Antibody Fv design against a Chloroflexota SHS2 domain-containing protein

The target was an SHS2 domain-containing protein from Chloroflexota, possibly a single domain of it: MSKRSTLTSIDVGTTKICTTTADVSDGGDVRVTGVGVTPSRGLHKGLVVNINEAKEAIRESVRKAEQASDFKVESAYVGVTGSPKPTEISLVSW

The starting binder was an antibody Fv with heavy and light variable domains: VH: QVQLQESGAEVMKPGASVKISCKATGYTSTNYYIEWVKQRPGHGLEWIGEINLSTGITYYNEKFKGKATFTADTSSNTAYMQLSSLTSEDSAVYYCARGQGRRDYWGQGTTLTVSS VL: DIELTQSPATLSVTPGDSVSLSCRASQSVSKFLHWYQQKSHESPRLLIKYASSSASGIPSRFSGSGSGTDFTLSINSVETEDFGMYFCQQLYGATYTFGGGTKLEIK

Structure prediction before any mutation:
């Protein structure tokens, strides 16, 4: 039985926050299992100007992806506009 | 096969509280959300909110904050909705559902009648 | 909250007719819109998810289209079992609001 890993990405954009969950097989195949999109809040020109609004918007996006995938998101790779590399973040404490 | 079974119809007096249950059976995963939906004749469907059955984390429509309270019993795969301070406007059919994901399942509905 | 306006409120048709039901959102919901059918004395049933994807087991005569603010549910060649209520629901906002519904009834 092939082992599957579930990965979660969060794309924090200026207008939308998009959370994507996907299954990745041992053979490298990627299957998107859920997508959650919500309006971006708490950002101005890529800068966080209200941390609580930004966190709430991210949580909304994650909730929608969990709902679509039936997968509990405990960690995610987060990309933010203007950042060269995504950062893995634990969501358990949120 | 997944089924959502709601508790039976309720007749309540104004000012009382009621607790409606939604038991999920046939699930192979515990990480999912149960949604609650209100339907009054002539008023269509209203989304009340949802609860993650494994974590207990809740999300409410602002309109129903203070009216509805969600809880879950993970060991029995049962979600609960308590409605407080009942008025005639709370008379409705209440559905639990698991939709939006890969699958769509609805409870049979619980009729609540609030009368003096 | 994002408001959804469904039109018409009632649509009277003869079996075999093809129809279109409209759902308009007060702001863009991208493609995050579902369509439901509800027959008398039954629970709602998901027909179309994410504007255009057919739910499991739904007859091919049902199709959905649109994005942003304007969405359409199409039924090609209405059958007698199709009469009932149809609701749209958006899943873009924080609160997953429903439209007021369109009643499909026999002429």
């Amino acid at each position: 039985m092939s082992k599957r890993s579930t990965l979660t990405s969060i794309d924090v954009g200026t207008t939308k926050i998009c959370t994507t969950t996907a299954d990745v097989s041992d053979g490298g195949d990627v299957r998107v299992t859920g997508v959650g999109v919500t309006p971006s809040r708490g950002l101005h020109k890529g800068l966080v100007v209200n941390i609580n609004e930004a966190k709430e918007a991210i949580r909304e996006s994650v909730r929608k992806a969990e709902q679509a995938s039936d997968f509990k998101v405990e960690s995610a790779y987060v990309g933010v506009t203007g950042s060269p590399k995504p950062t893995e973040i634990s969501l358990v404490s949120w | 096969q997944v089924q959502l079974q709601e508790s039976g119809a309720e007749v309540m007096k104004p000012g009382a509280s009621v607790k409606i249950s939604c038991k999920a059976t046939g699930y192979t995963s515990t990480n999912y959300y149960i949604e609650w939906v209100k339907q009054r004749p002539g008023h269509g469907l209203e989304w009340i909110g949802e609860i993650n059955l494994s974590t207990g984390i809740t999300y409410y429509n602002e309109k129903f904050k203070g009216k509805a309270t969600f809880t879950a019993d993970t060991s029995s795969n049962t979600a609960y909705m308590q409605l407080s301070s009942l008025t005639s406007e709370d008379s409705a059919v209440y559905y639990c559902a698991r939709g939006q994901g890969r699958r769509d399942y609805w409870g049979q509905g619980t009729t609540l009648t609030v009368s003096s | 909250d994002i408001e959804l306006t469904q039109s018409p409120a009632t649509l009277s048709v003869t079996p075999g007719d093809s129809v279109s039901l409209s759902c308009r959102a007060s702001q863009s919901v991208s493609k995050f819109l579902h369509w439901y059918q509800q027959k008398s004395h039954e629970s709602p049933r998901l027909l179309i998810k994410y504007a255009s994807s057919s739910a499991s087991g739904i007859p091919s005569r049902f199709s959905g289209s649109g994005s942003g603010t304007d969405f359409t549910l199409s039924i090609n060649s209405v059958e007698t079992e199709d009469f009932g209520m149809y609701f749209c629901q958006q899943l873009y906002g924080a609160t997953y609001t429903f439209g007021g519904g369109t009643k499909l009834e026999i002429k």

The site spanned a target helix (E60, R63, K64, E66, Q67, A68), the following loop (D70, F71, K72), and strand residues K16, R31 to V35 and V37 to P39, along with nearby T15. Residues are numbered sequentially along each chain, not by an antibody scheme. All structures and effects here came from prediction and may not reflect real binding. Each step altered the parent sequence, meaning the best design up to that point.

In step 1, bearing heavy Q100K/light Y92F, the binder was predicted to bind less strongly. Heavy Q100 in CDR-H3 had hydrogen-bonded to target Q67, while light Y92 in CDR-L3 lay against target V37, T38 and P39. Lysine replaced a neutral amide with a charge, and phenylalanine removed a hydroxyl. The variant could not be placed reliably, so the cause remained open.

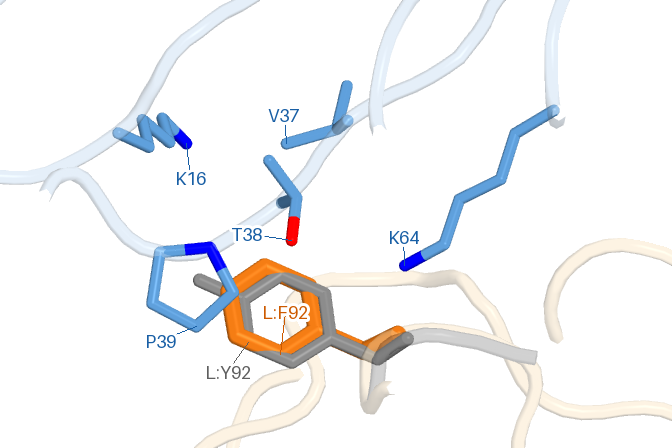
Light Y92F near target K16, V37, T38, P39 and K64, with the old side chain gray, the new one orange and target residues blue. These views use one predicted model apiece and draw its polar contacts as dashes; the description keeps to bonds found in a majority of the models.

In step 2, heavy N52K/light L91M yielded a binder expected to grip far less firmly than the parent sequence. Heavy N52 in CDR-H2 had only grazed target E66, and light L91 only grazed target K64. A lysine might in principle pair with E66, but no dependable complex emerged, and such faint contacts did not explain the loss.

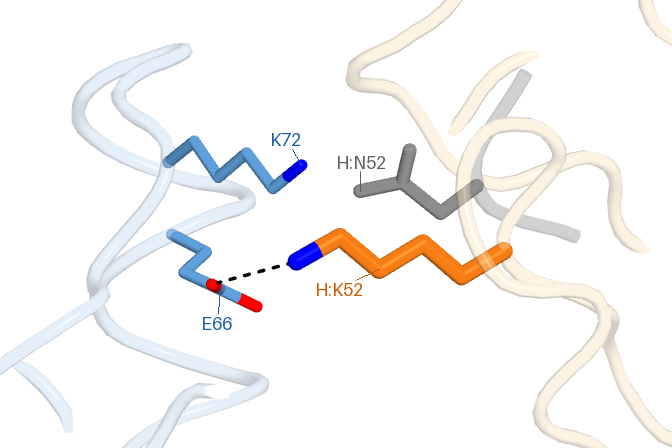
Heavy N52K with target E66 and K72.

In step 3, the heavy Y33F/light Y92F form gripped less tightly in the model. Heavy Y33 in CDR-H1 had rested on target R63, E66 and Q67 and hydrogen-bonded to E66. Both substitutions kept the ring and removed its hydroxyl. Losing the E66 bond was a plausible cost, though the variant's placement was uncertain.

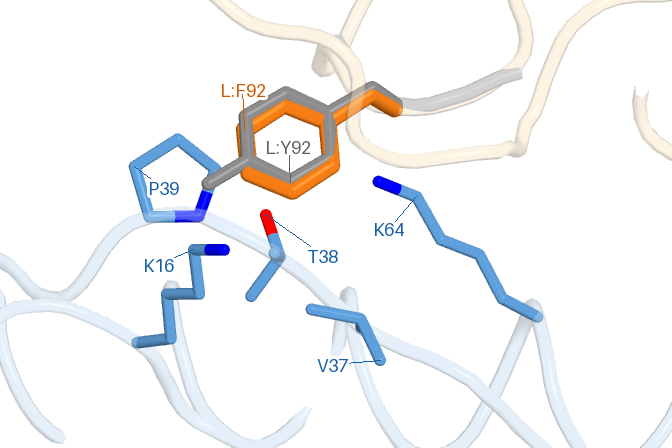
Light Y92F with target K16, V37, T38, P39 and K64.

In step 4, with heavy S29L/N52M adopted, the target was predicted to be held more weakly. These small polar residues had brushed target D70 and E66, respectively. Larger hydrophobic side chains may have been poor company for those carboxylates, but no trustworthy structure was available to confirm it.

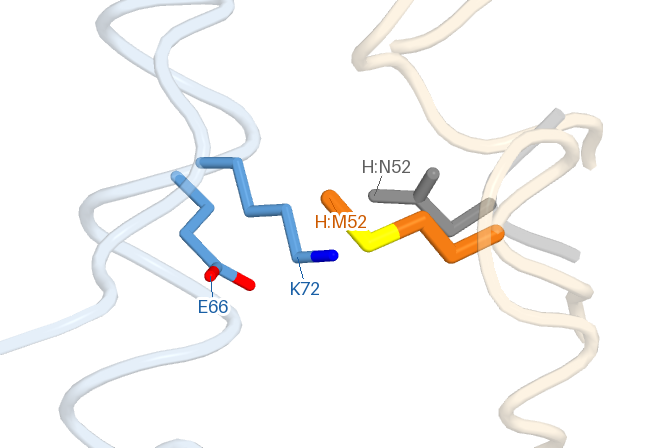
Heavy N52M with target E66 and K72.

In step 5, bearing heavy G101K/light Y96F, the binder was computed to bind far less strongly. Heavy G101 had sat at the fringe of target Q67 and A68, while light Y96 lay against target K64 and hydrogen-bonded to Q67. Phenylalanine cannot make that side-chain bond, and lysine added charge to an already basic CDR-H3. With the binding geometry unresolved, either could have been responsible.

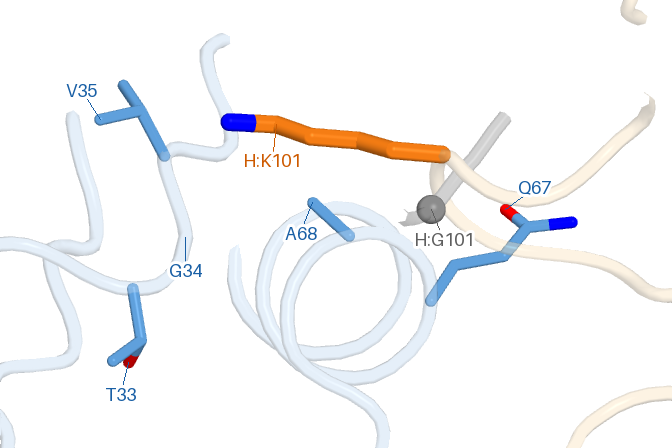
Heavy G101K laid onto the parent's pose, with target T33, G34, V35, Q67 and A68.

In step 6, heavy N31Y/light Y96D gave a binder with a far weaker predicted grip. Heavy N31 had touched target F71 and K72 and hydrogen-bonded to the F71 backbone. Tyrosine may have been too bulky there, and aspartate at light 96 too short to replace the ring between target K64 and Q67. The model found no convincing arrangement.

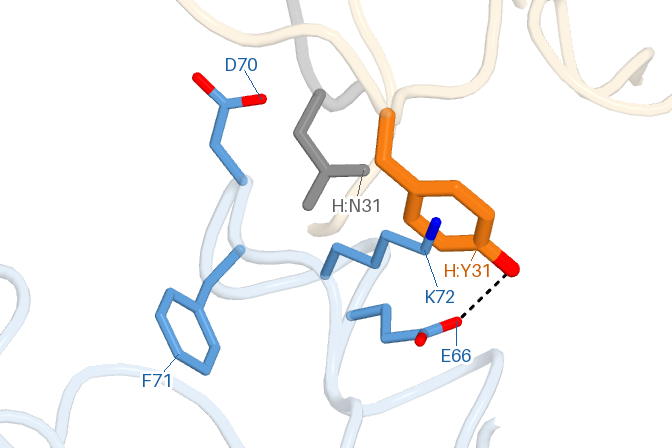
Heavy N31Y with target E66, D70, F71 and K72.

In step 7, the light S30D/F32A form was predicted to grip far more tightly, and it became the parent sequence. In CDR-L1, light S30 had scarcely reached target K16, whereas D30 formed a salt bridge with it and also touched target V37. Light A32 gave up the phenylalanine's contact with V37. Elsewhere, light Y50 gained a hydrogen bond to the target V35 backbone, and light Y92 reached K16. Charge pairing and the removal of a bulky ring may together have let the light chain settle against the strands.

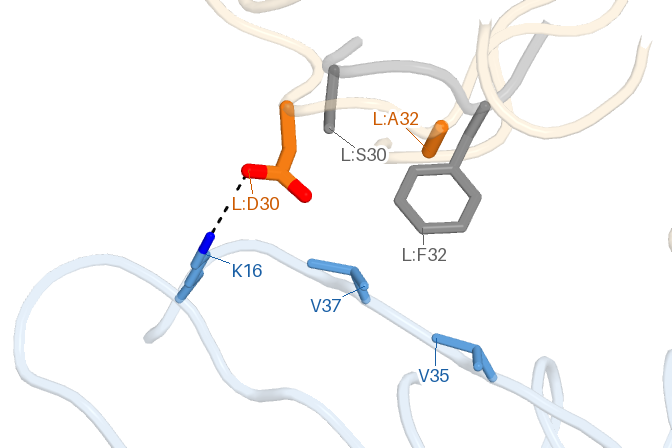
Light S30D/F32A with target K16, V35 and V37.

In step 8, with heavy Q100G/light D30L in place, the target was expected to be held far more weakly. Heavy Q100 had only skimmed target Q67 and A68 in this parent, and glycine's contacts were similarly faint. Light L30 lost both the K16 salt bridge and the V37 contact, and the binder shifted. Loss of the charge pair seemed the likelier cause, although glycine could also have loosened CDR-H3.

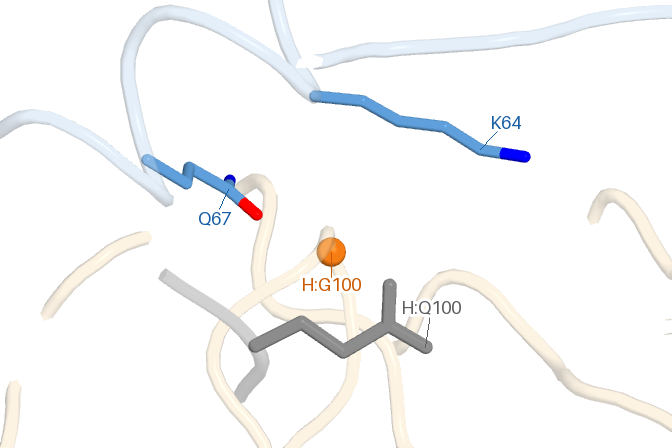
Heavy Q100G with target K64 and Q67, the parent laid onto the new pose.

In step 9, bearing light L91Y/Y92M, the binder bound less strongly in the prediction. Both positions kept their backbone hydrogen bonds to target K64, which do not require a particular side chain. Light M92 still covered target V37, T38 and P39 but no longer reached K16, and light D30 lost touch with V37. Flexible methionine perhaps filled this patch less well than tyrosine.

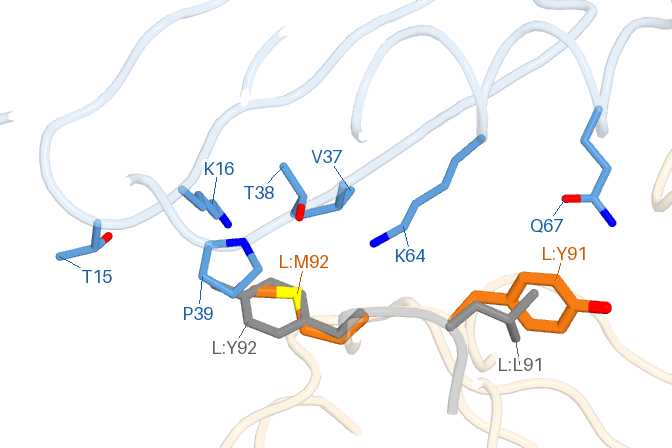
Light L91Y/Y92M with target T15, K16, V37, T38, P39, K64 and Q67.

In step 10, light D30N/S53T yielded a binder modelled to grip less firmly than the parent sequence. Light N30 made no lasting contact, the binder sat differently, and light T53 in CDR-L2 gained only a glancing contact with target R31 and V32. Asparagine is about the size of aspartate but neutral, suggesting that the charge facing target K16 mattered.

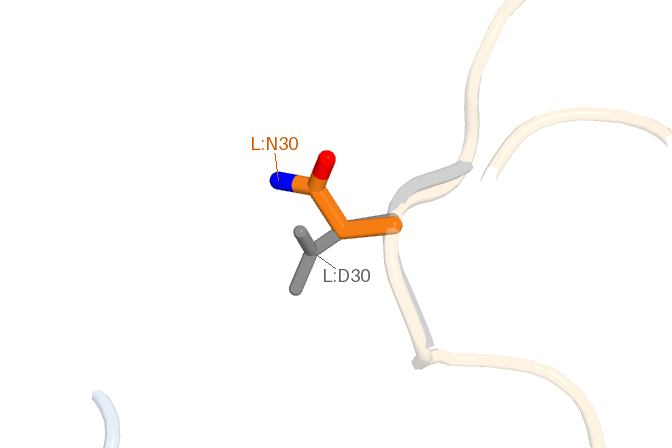
Light D30N, the parent laid onto the new pose, with no target residue near enough to draw.

In step 11, the heavy Y59F/light Y92L form was computed to grip far less tightly. Heavy Y59 in CDR-H2 had leaned on target R63, and light Y92 had spanned target K16 and V37 to P39. The pair removed two hydroxyls and one ring, possibly a poor trade beside charged residues, but the resulting complex was too uncertain to interpret.

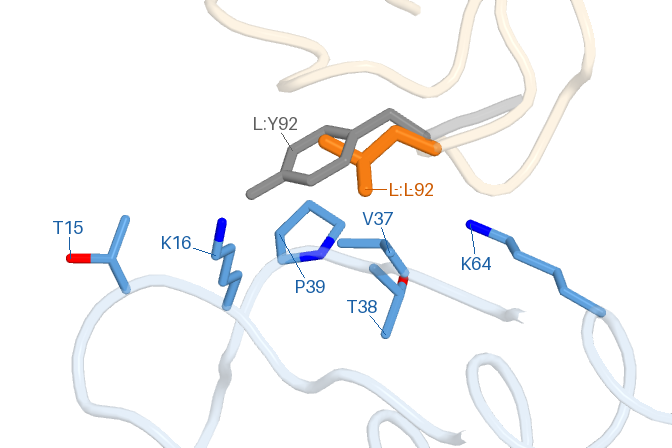
Light Y92L laid onto the parent's pose, with target T15, K16, V37, T38, P39 and K64.

In step 12, with heavy Y33R/light Y92W adopted, the predicted hold on the target was far weaker. Arginine at heavy 33 could have paired with target E66, but also risked repulsion from target R63. Tryptophan may have been too large for the patch under light Y92. No clear binding mode remained to test either idea.

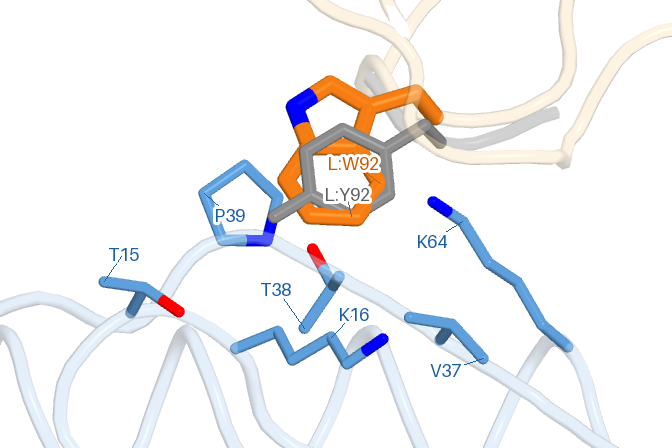
Light Y92W with target T15, K16, V37, T38, P39 and K64.

In step 13, bearing heavy Y33D/R98F, the binder was expected to bind far less strongly. Heavy R98 in CDR-H3 had formed a salt bridge with target D70, which phenylalanine cannot do. Aspartate at heavy 33 removed the ring and put a negative charge where tyrosine had bonded to target E66. Both were plausible costs, though the variant had no reliable placement.

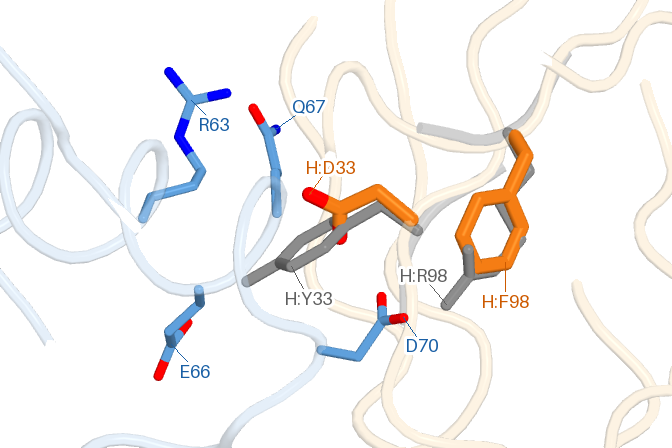
Heavy Y33D/R98F laid onto the parent's pose, with target R63, E66, Q67 and D70.

In step 14, heavy R98Q/light Y92Q produced a binder predicted to grip far less firmly. Glutamine offered neither the charge that heavy R98 presented to target D70 nor the flat face that light Y92 laid on the strand. Polarity alone seemed insufficient at one or both positions, although the new contacts could not be established.

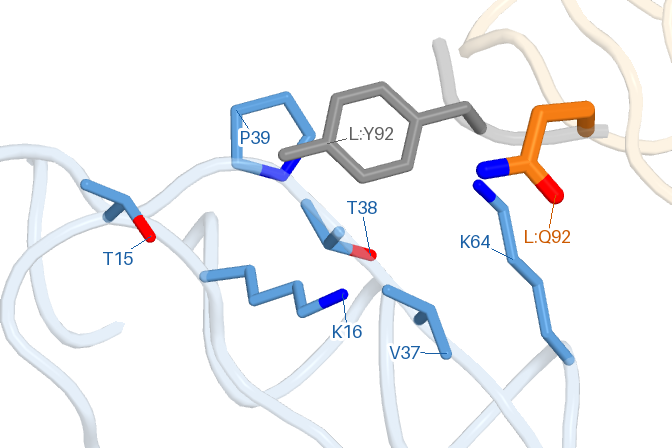
Light Y92Q with target T15, K16, V37, T38, P39 and K64.

In step 15, the heavy G99F/G101Y form gripped more tightly in the model and became the parent sequence. Neither glycine had kept a stable contact in the previous parent. Heavy Y101 lay across target V32 to V35 and made a backbone-to-backbone hydrogen bond with target A68, while heavy F99 merely brushed Q67 and A68. Heavy Q100 gained a hydrogen bond to target D70, heavy R102 met target R31, and light Y96 settled against Q67. The heavy E50 bond to Q67 and the light D30 contact with V37 were lost. The new ring over the strand probably contributed, but replacing two glycines may also have stiffened the loop.

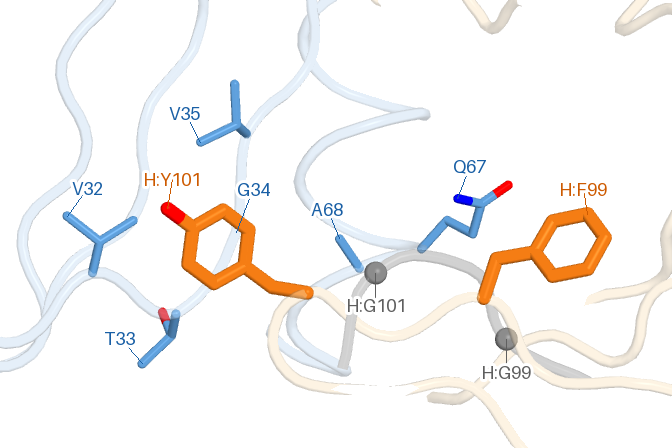
Heavy G99F/G101Y with target V32 to V35, Q67 and A68.

In step 16, with heavy Y32D/Y33I in place, the target was predicted to be held far more weakly. Heavy Y32 had rested on target D70, where aspartate would bring a like charge. The binder moved, leaving heavy D32 just grazing target Q67. Heavy I33 touched target K64 and Q67 and bonded to Q67 through its backbone, but the tyrosine's contacts with R63 and E66 were gone.

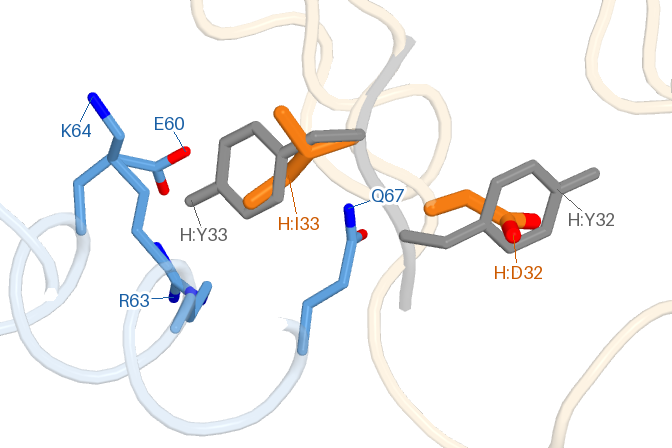
Heavy Y32D/Y33I with target E60, R63, K64 and Q67, the parent laid onto the new pose.

In step 17, bearing heavy Y33Q/light L91I, the binder was computed to bind less strongly. Light I91 kept the backbone bond to target K64, but heavy Q33 touched only target Q67, losing R63 and E66. Heavy E35 and E50 gained hydrogen bonds to Q67, and heavy R102 traded its contact with target R31 for a bond to the V32 backbone. These gains apparently did not make up for the tyrosine.

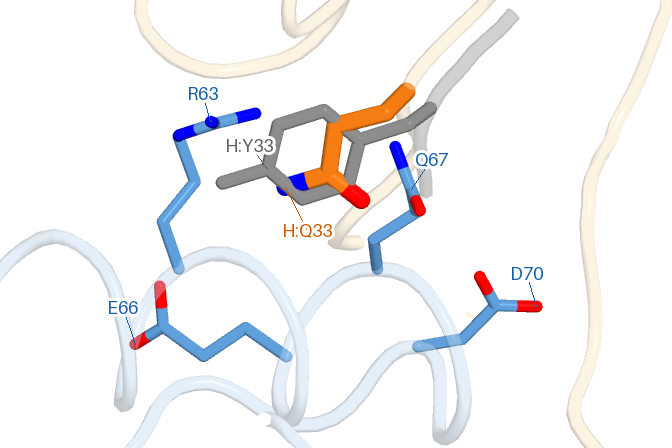
Heavy Y33Q with target R63, E66, Q67 and D70.

The best design carried light S30D/F32A and heavy G99F/G101Y. It was predicted to bind far more strongly than the starting binder, with moderate confidence in its interface: VH: QVQLQESGAEVMKPGASVKISCKATGYTSTNYYIEWVKQRPGHGLEWIGEINLSTGITYYNEKFKGKATFTADTSSNTAYMQLSSLTSEDSAVYYCARFQYRRDYWGQGTTLTVSS VL: DIELTQSPATLSVTPGDSVSLSCRASQSVDKALHWYQQKSHESPRLLIKYASSSASGIPSRFSGSGSGTDFTLSINSVETEDFGMYFCQQLYGATYTFGGGTKLEIK

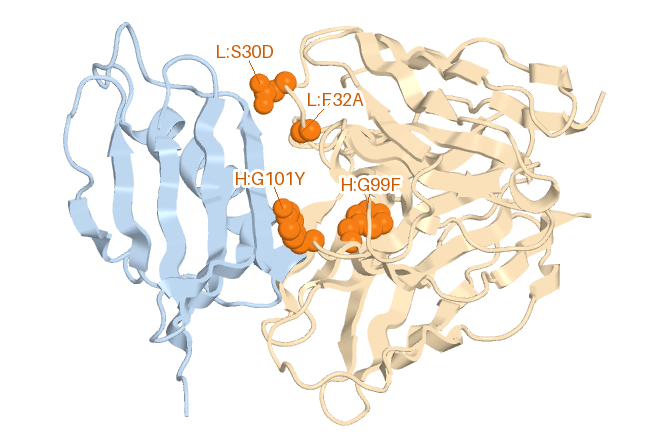
The final complex, with the target pale blue, the binder pale orange and side chains differing from the start as orange spheres.

The predictions favored complementary charges: light D30 opposite target K16, heavy R98 opposite D70, and heavy E50 opposite R63, although E50 was never varied. They also favored tyrosines at heavy 33 on the target helix, heavy 101 over V32 to V35, light 92 over K16 and V37 to P39, and light 96 between K64 and Q67. Small alanine at light 32 and phenylalanine at heavy 99 accompanied these, and the backbone of light 91 to 93 bonded to target K64. The predictions disfavored removing the charge at light 30 or heavy 98, and replacing heavy Y33, light Y92 or light Y96, even with phenylalanine. Because substitutions always came in pairs, each single-position preference remained an inference.